Substitutions in a minibinder directed at an antitoxin

The target was an antitoxin, or possibly one domain of it, with this sequence: MTATVLQDTPSPRGRAPKSGSGTVRAFHLLGGRRIMKRAVHDQLDAHDMIVEGIPARSLLHLVDGVRVLSTGDVLNKAIGISIRTLQRRKADAQDTLLSPEQSSRAWRFAEILAQATDILGSQDAAEMWLVEPAIGLNNRRPVDLLASAAGAEAVGTYLTRLEYGVYT

Its binding site lay mainly in the C-terminal part of the chain, where helices and loops presented hydrophobic side chains, charged groups and exposed backbone. The starting design was a 73-residue minibinder that met the site with two helices: MSSNEGLTEEERLEKERRLIRMMEIFADAMDTYAQILAKLAEKASEEEFDEFAEFFADKLEKQLENIEKILAE

The predicted pose of the binder on its target:
């Protein structure tokens, strides 16, 4: 008597489950292996992608999945490229690479969004938080701090403090 | 030195700094969660509002418990 066991393939639905690595979640927000053509498992893999430059299509995928990036000046403030410029690069029919600086900022944004999603309970909550001035960030919008590594570190620390404040 | 004397002045000052920091974190949480609730109310989405309100209450309750632990030291 032989039974064939098929493993059920989970389907994503509604709220994302708790993620493991913030780097891996950021990778998927940027289009994952389908767009980048490489696997990313950790921060060293992400570093390699960043210094080579990520495809402009990865950033387009992020913009498509993150509503706040299509509003006002958020994309330019956070990542340093306009939506119009990004759309032109899509039309060039090439796998145009972003600069290392733009790639680093895109990856940083995705990592912060993934962290905020986990800590605030949903991506909708995280996106709402990103564009509102926060008293604990000296009345700055979190998204405006993502223009630099120091600002991104301050935002990440802010999020960690919200969850684990007594233990820090 | 015997531990039955309570806190040294340095330990008391550090406890006070920790408490002030926790109150600042609590204020940051209140600011953040209330802004999200306000935006959800603007969407007129009762289900999302109620879900986040429960999440909010749970998080603040945990933060208050941690503040109480510091006060009890």
């Amino acid at each position: 008597m032989t039974a064939t066991v098929l493993q059920d393939t989970p389907s994503p639905r509604g709220r994302a489950p708790k993620s493991g690595s913030g780097t891996v979640r950021a990778f998927h927000l940027l289009g994952g292996r389908r767009i980048m053509k490489r696997a990313v498992h950790d921060q060293l893999d992400a570093h390699d992608m960043i210094v080579e430059g990520i495809p402009a299509r990865s950033l387009l995928h992020l913009v498509d999945g993150v509503r706040v990036l299509s509003t006002g000046d958020v994309l330019n403030k956070a990542i340093g490229i306009s939506i119009r410029t990004l759309q032109r690069r899509k039309a060039d029919a090439q796998d145009t690479l972003l600069s290392p600086e733009q790639s680093s900022r895109a990856w940083r944004f995705a990592e912060i969004l993934a962290q905020a999603t986990d800590i605030l309970g949903s991506q909708d909550a995280a996106e709402m938080w990103l564009v509102e001035p926060a008293i604990g960030l000296n009345n700055r919008r979190p998204v405006d701090l993502l223009a630099s590594a120091a600002g991104a570190e301050a935002v990440g620390t802010y999020l960690t403090r919200l969850e684990y404040g007594v233990y820090t | 030195m015997s531990s039955n004397e309570g806190l040294t002045e340095e330990e008391r000052l550090e406890k006070e700094r920790r408490l002030i920091r926790m109150m600042e974190i609590f204020a940051d949480a209140m600011d953040t969660y209330a802004q999200i609730l306000a935006k959800l109310a603007e969407k007129a989405s009762e289900e999302e509002f109620d879900e986040f309100a429960e999440f909010f209450a749970d998080k603040l309750e945990k933060q208050l418990e941690n503040i109480e632990k510091i006060l009890a030291e």

Target–binder complexes were modeled and outcomes predicted from them, so neither was measured. Each step made a substitution in the best binder so far, called the incumbent, and was compared with it. Substitutions always refer to the binder, and all residues numbered above 100 belong to the target.

1. D28->N, in helix 1, left the score about level, and the starting design remained the incumbent. Like aspartate, asparagine rested against target Y158 and hydrogen-bonded to it through its own backbone, suggesting that the negative charge was dispensable. A new salt bridge from binder K43 to target D124 brought no evident benefit.

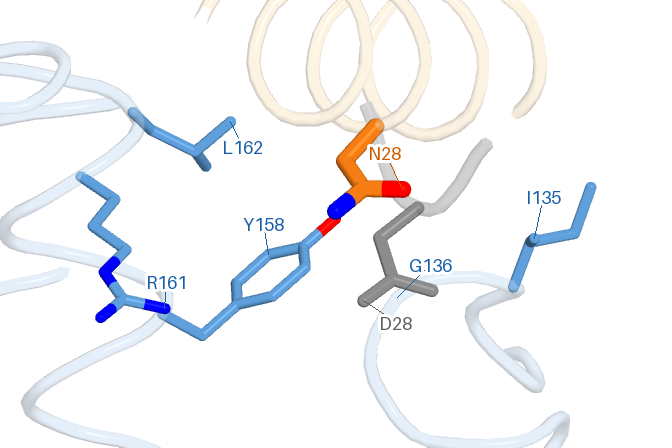
D28->N is shown near target Y158 and R161, with the old side chain gray, the new one orange and target residues blue. These views use one predicted model apiece and draw its polar contacts as dashes; the text counts only contacts that most of the models share.

2. I25->D, in helix 1, had a roughly neutral predicted effect and was not retained. Isoleucine lay against target R161 and G165, aspartate against R161 and V166. Binder D28 lost its backbone hydrogen bond, while binder Y33, F52 and F56 gained contacts, so the changes may have offset one another.

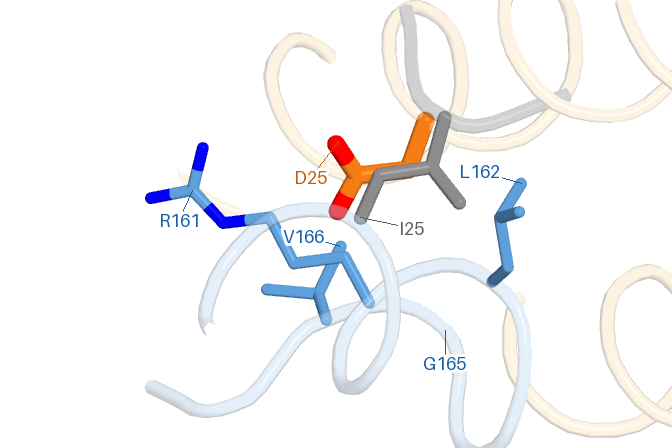
I25->D is shown beside target R161, G165 and V166.

3. The Y33->T variant, altered in helix 1, was predicted to bind more weakly and was set aside. Tyrosine had leaned on target L120, which the shorter threonine probably could not reach. The variant could not be placed reliably, leaving its contacts unknown.

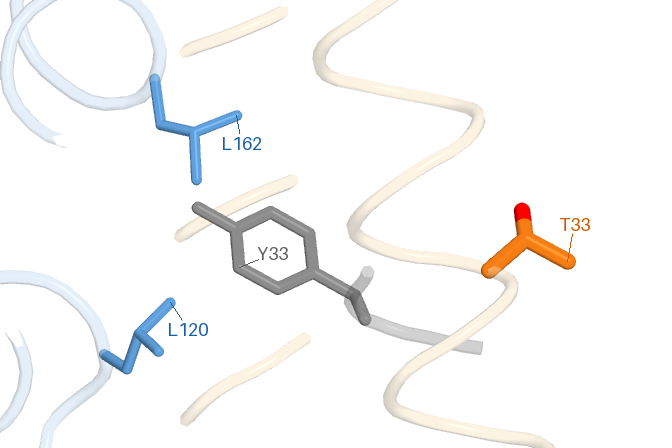
Y33->T is overlaid on the earlier pose near target L120 and L162.

4. D28->I was inferior by the score and was dropped. Aspartate had contacted target Y158, whereas the isoleucine variant gave no dependable complex. Since asparagine was tolerated, this position may suit a small polar side chain better than a hydrophobic one that branches near the backbone.

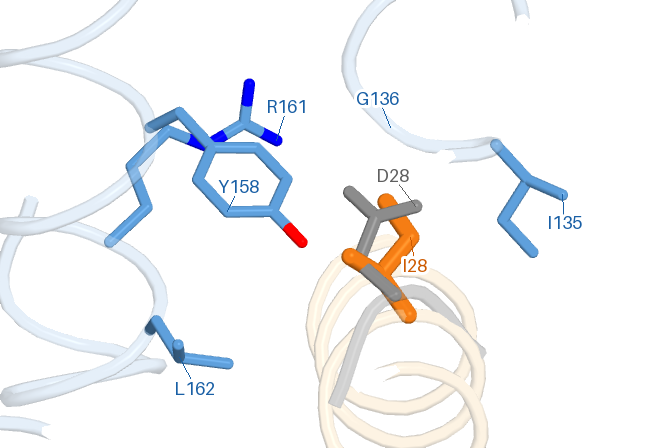
D28->I is shown among target I135, Y158 and L162.

5. For T32->N, in helix 1, the predicted effect was negative, and the incumbent stood. Threonine had nestled against target W129 and L162 while hydrogen-bonding to Y158. Asparagine lacks its methyl group and plausibly fitted this largely hydrophobic spot less well, although the variant's placement was uncertain.

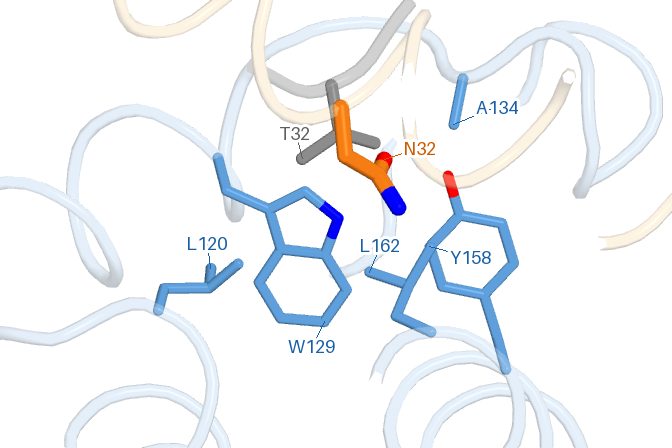
T32->N is overlaid on the earlier pose near target W129, Y158 and L162.

6. With N66->Q, in helix 2, the binder was predicted to bind much more tightly and became the incumbent. Asparagine had rested on target V166; glutamine hydrogen-bonded to the backbone of Y164 and V166. Its extra methylene presumably brought the amide within reach of that loop. The salt bridge from binder K43 also appeared, but it had not sufficed in step 1.

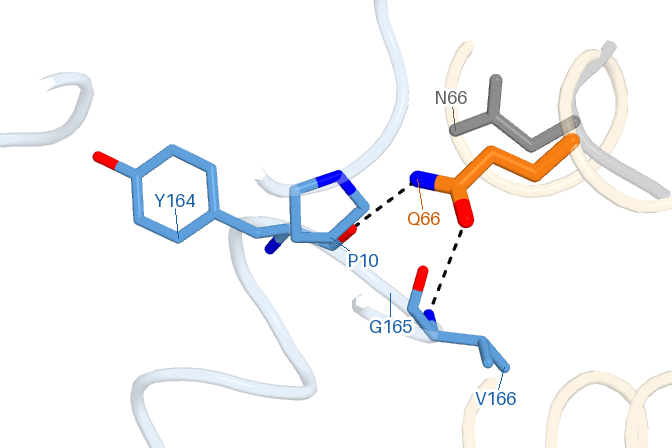
N66->Q is shown near target Y164 and V166, with the old binder laid onto the new pose.

7. Q63->M, in helix 2, had a strongly negative predicted effect and was rejected. Glutamine had hydrogen-bonded to the backbone of target L162, a residue that methionine only grazed. The binder shifted, losing its K59 salt bridge to E163 and its Q66 bond to V166, which suggested that the amide helped hold helix 2 in register.

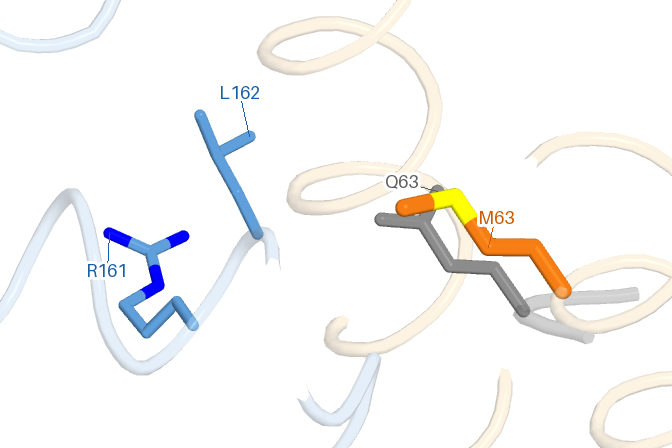
Q63->M is shown beside target R161 and L162.

8. By the score, F56->I in helix 2 was inferior, so phenylalanine stayed. The ring had reached target L120, but isoleucine made no lasting contact with the target, probably because it was too short to span the gap.

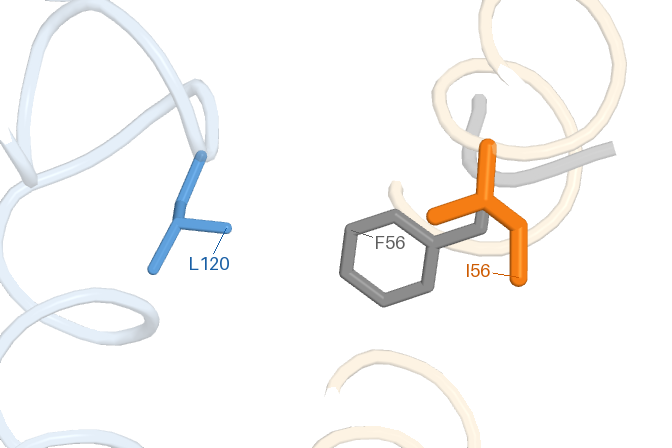
F56->I is shown with target L120.

9. The predicted effect of E46->D, in helix 2, was positive, and it was carried forward with N66->Q. Neither acid touched the target consistently. Binder F55 gained a contact with target R13, but the contacts offered no clear explanation for the improvement.

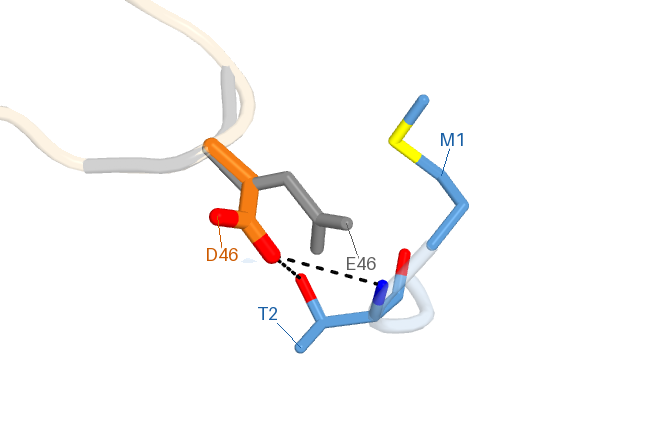
E46->D is shown with target M1 and T2, with the old binder laid onto the new pose.

10. Y33->T, repeated on the new incumbent, was far inferior by the score and was discarded. As in step 3, removing the ring that lay on target L120 left no trustworthy binding arrangement. Agreement across both backgrounds supported a need for a large side chain here.

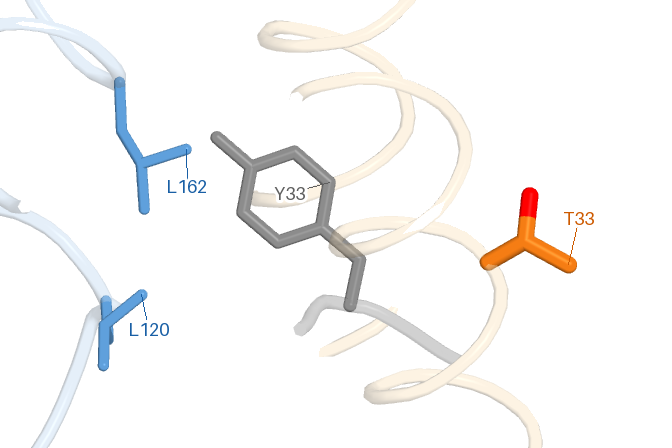
Y33->T is superimposed on the preceding incumbent's pose beside target L120 and L162.

11. The D31->F variant, altered in helix 1, was predicted to bind much more weakly and was not kept. Aspartate had touched target I135 and hydrogen-bonded to its backbone. A phenyl ring cannot make that bond and may have crowded the loop, though the modeled complex was too uncertain to confirm this.

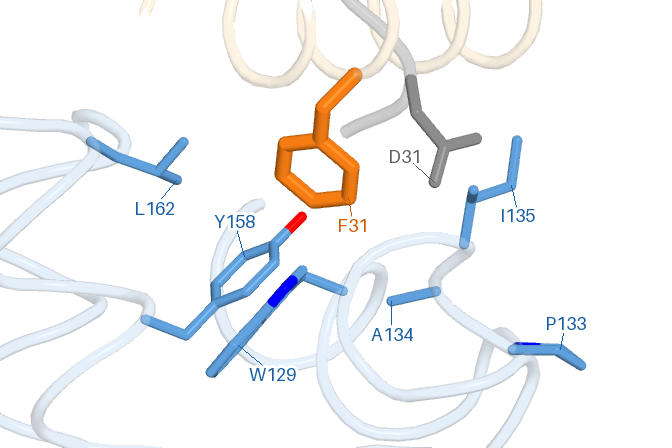
D31->F is overlaid on the earlier pose near target P133, A134 and I135.

12. Q66->N, the reversal of step 6, had a strongly negative predicted effect, so glutamine remained. It had bonded to the backbone of target Y164 and V166 and touched Y167. Asparagine bonded instead to T168 and the G165 backbone, and the binder moved, rearranging contacts along both helices. Which groups the amide could reach apparently mattered more than simply forming hydrogen bonds.

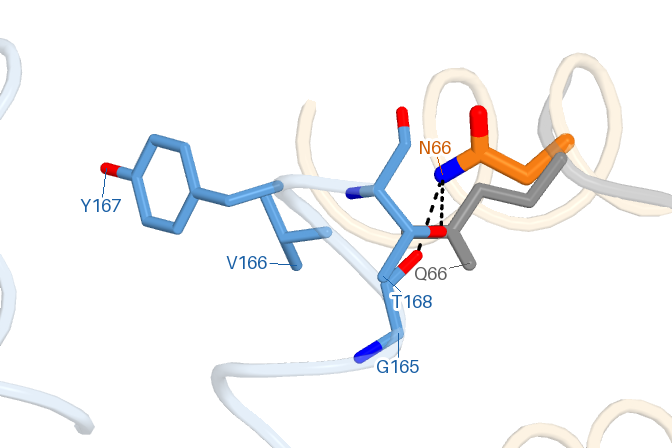
Q66->N is shown near target G165 to T168, with the old binder laid onto the new pose.

13. R21->E, in helix 1, was superior by the score and was carried forward with E46->D/N66->Q. Arginine had touched target V166 but sat near the similarly charged R161, whereas glutamate formed a salt bridge with R161. Turning repulsion into attraction was the likely benefit, although packing by binder M22, I25, T32 and K59 also changed.

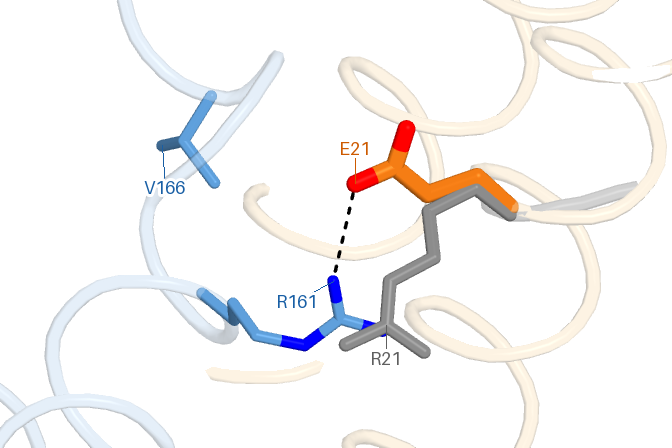
R21->E is shown beside target R161 and V166.

14. With F52->Q, in helix 2, the binder was predicted to bind more weakly, and the incumbent was retained. The ring had covered target P12, G121, S122 and A125. Glutamine hydrogen-bonded to S122 and the L120 backbone, but these bonds seemingly did not repay the loss of broad nonpolar packing.

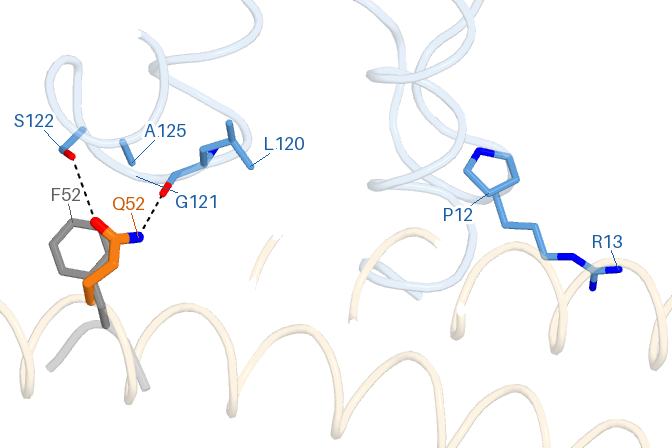
F52->Q is shown among target P12, L120, G121, S122 and A125.

15. Q63->M, tried again on the current incumbent, was far inferior by the score and was dropped. Glutamine had bonded to the backbone of target L162 and Y164. Methionine now settled against L162, G165 and V166, but the binder shifted and its F52, F56 and K59 each lost a contact. Together with step 7, this suggested that packing could not replace the amide's hydrogen bonds.

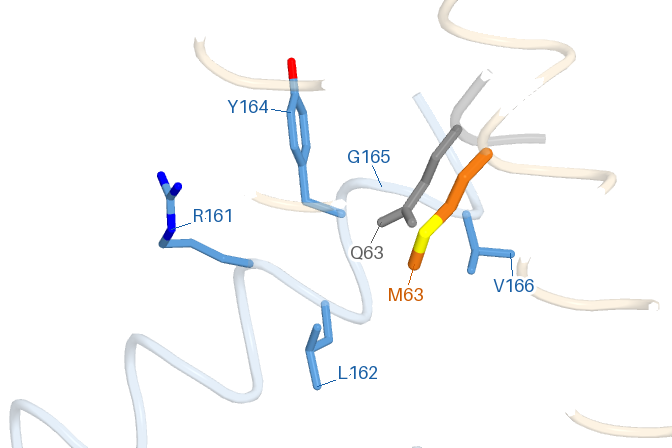
Q63->M is shown near target L162, Y164, G165 and V166.

16. For I25->S, the predicted effect was strongly negative, and isoleucine stayed. Serine preserved the contacts with target R161 and Y164 and added a bond to the R161 backbone. However, R161 now paired with binder D28 instead of E21, and binder T32 and F52 lost some packing. Because aspartate had been tolerated here before R21->E, this rearrangement seemed a likelier cause than polarity alone.

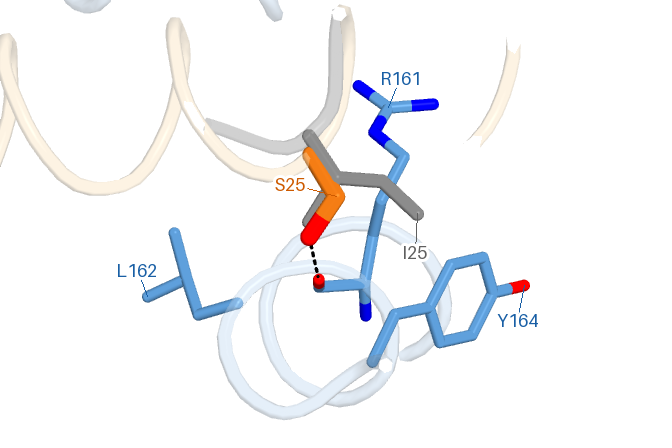
I25->S is shown beside target R161, L162 and Y164.

17. The E48->D variant, altered in helix 2, was predicted to bind much more weakly and was rejected. Both acids sat near the negatively charged target D124. Binder F52 lost contact with G121, and binder K59 lost its bond to the I119 backbone, but the contacts did not clearly explain so large an effect.

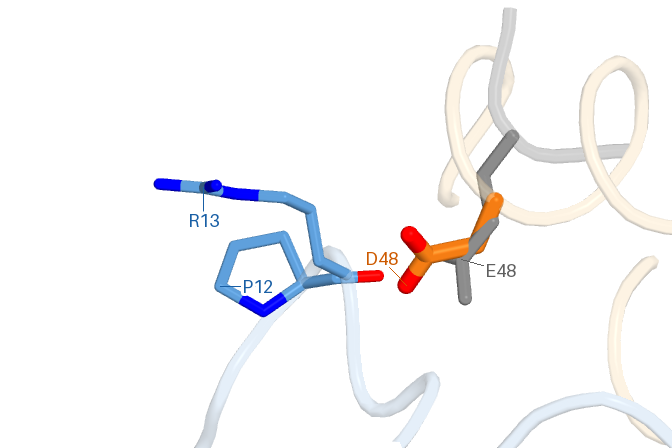
E48->D is shown with target P12 and R13.

The highest-ranked variant was R21->E/E46->D/N66->Q. It was far superior to the starting design by the score, and its interface was modeled with confidence. Its sequence was: MSSNEGLTEEERLEKERRLIEMMEIFADAMDTYAQILAKLAEKASDEEFDEFAEFFADKLEKQLEQIEKILAE

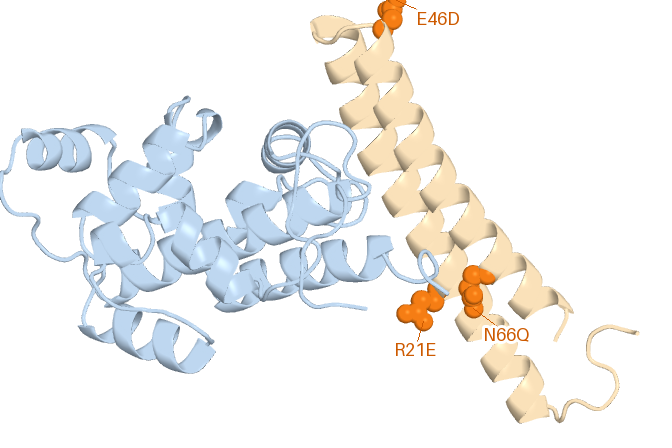
The final complex is shown with the target pale blue, the binder pale orange and the side chains of R21->E/E46->D/N66->Q as orange spheres.

The predictions favored a binder with aromatic side chains at positions 33, 52 and 56, covering target L120 and its neighbors. They also favored small polar residues along helix 1: aspartate or asparagine at 28, aspartate at 31 for the I135 backbone, and threonine at 32 beside W129 and Y158. Glutamate at binder position 21 complemented target R161. Near the target's C-terminal loop, glutamine was preferred at binder positions 63 and 66, probably for its reach to the backbone, although in the final model Q63 retained such hydrogen bonds while Q66 only rested against G165.

The predictions argued against shrinking the aromatic residues, placing hydrophobic side chains at binder positions 28, 31 or 63, shortening the amide at 66, or facing target R161 with a positive charge. They also preferred isoleucine to serine at binder position 25 and, for reasons the contacts left unclear, aspartate at 46 but glutamate at 48.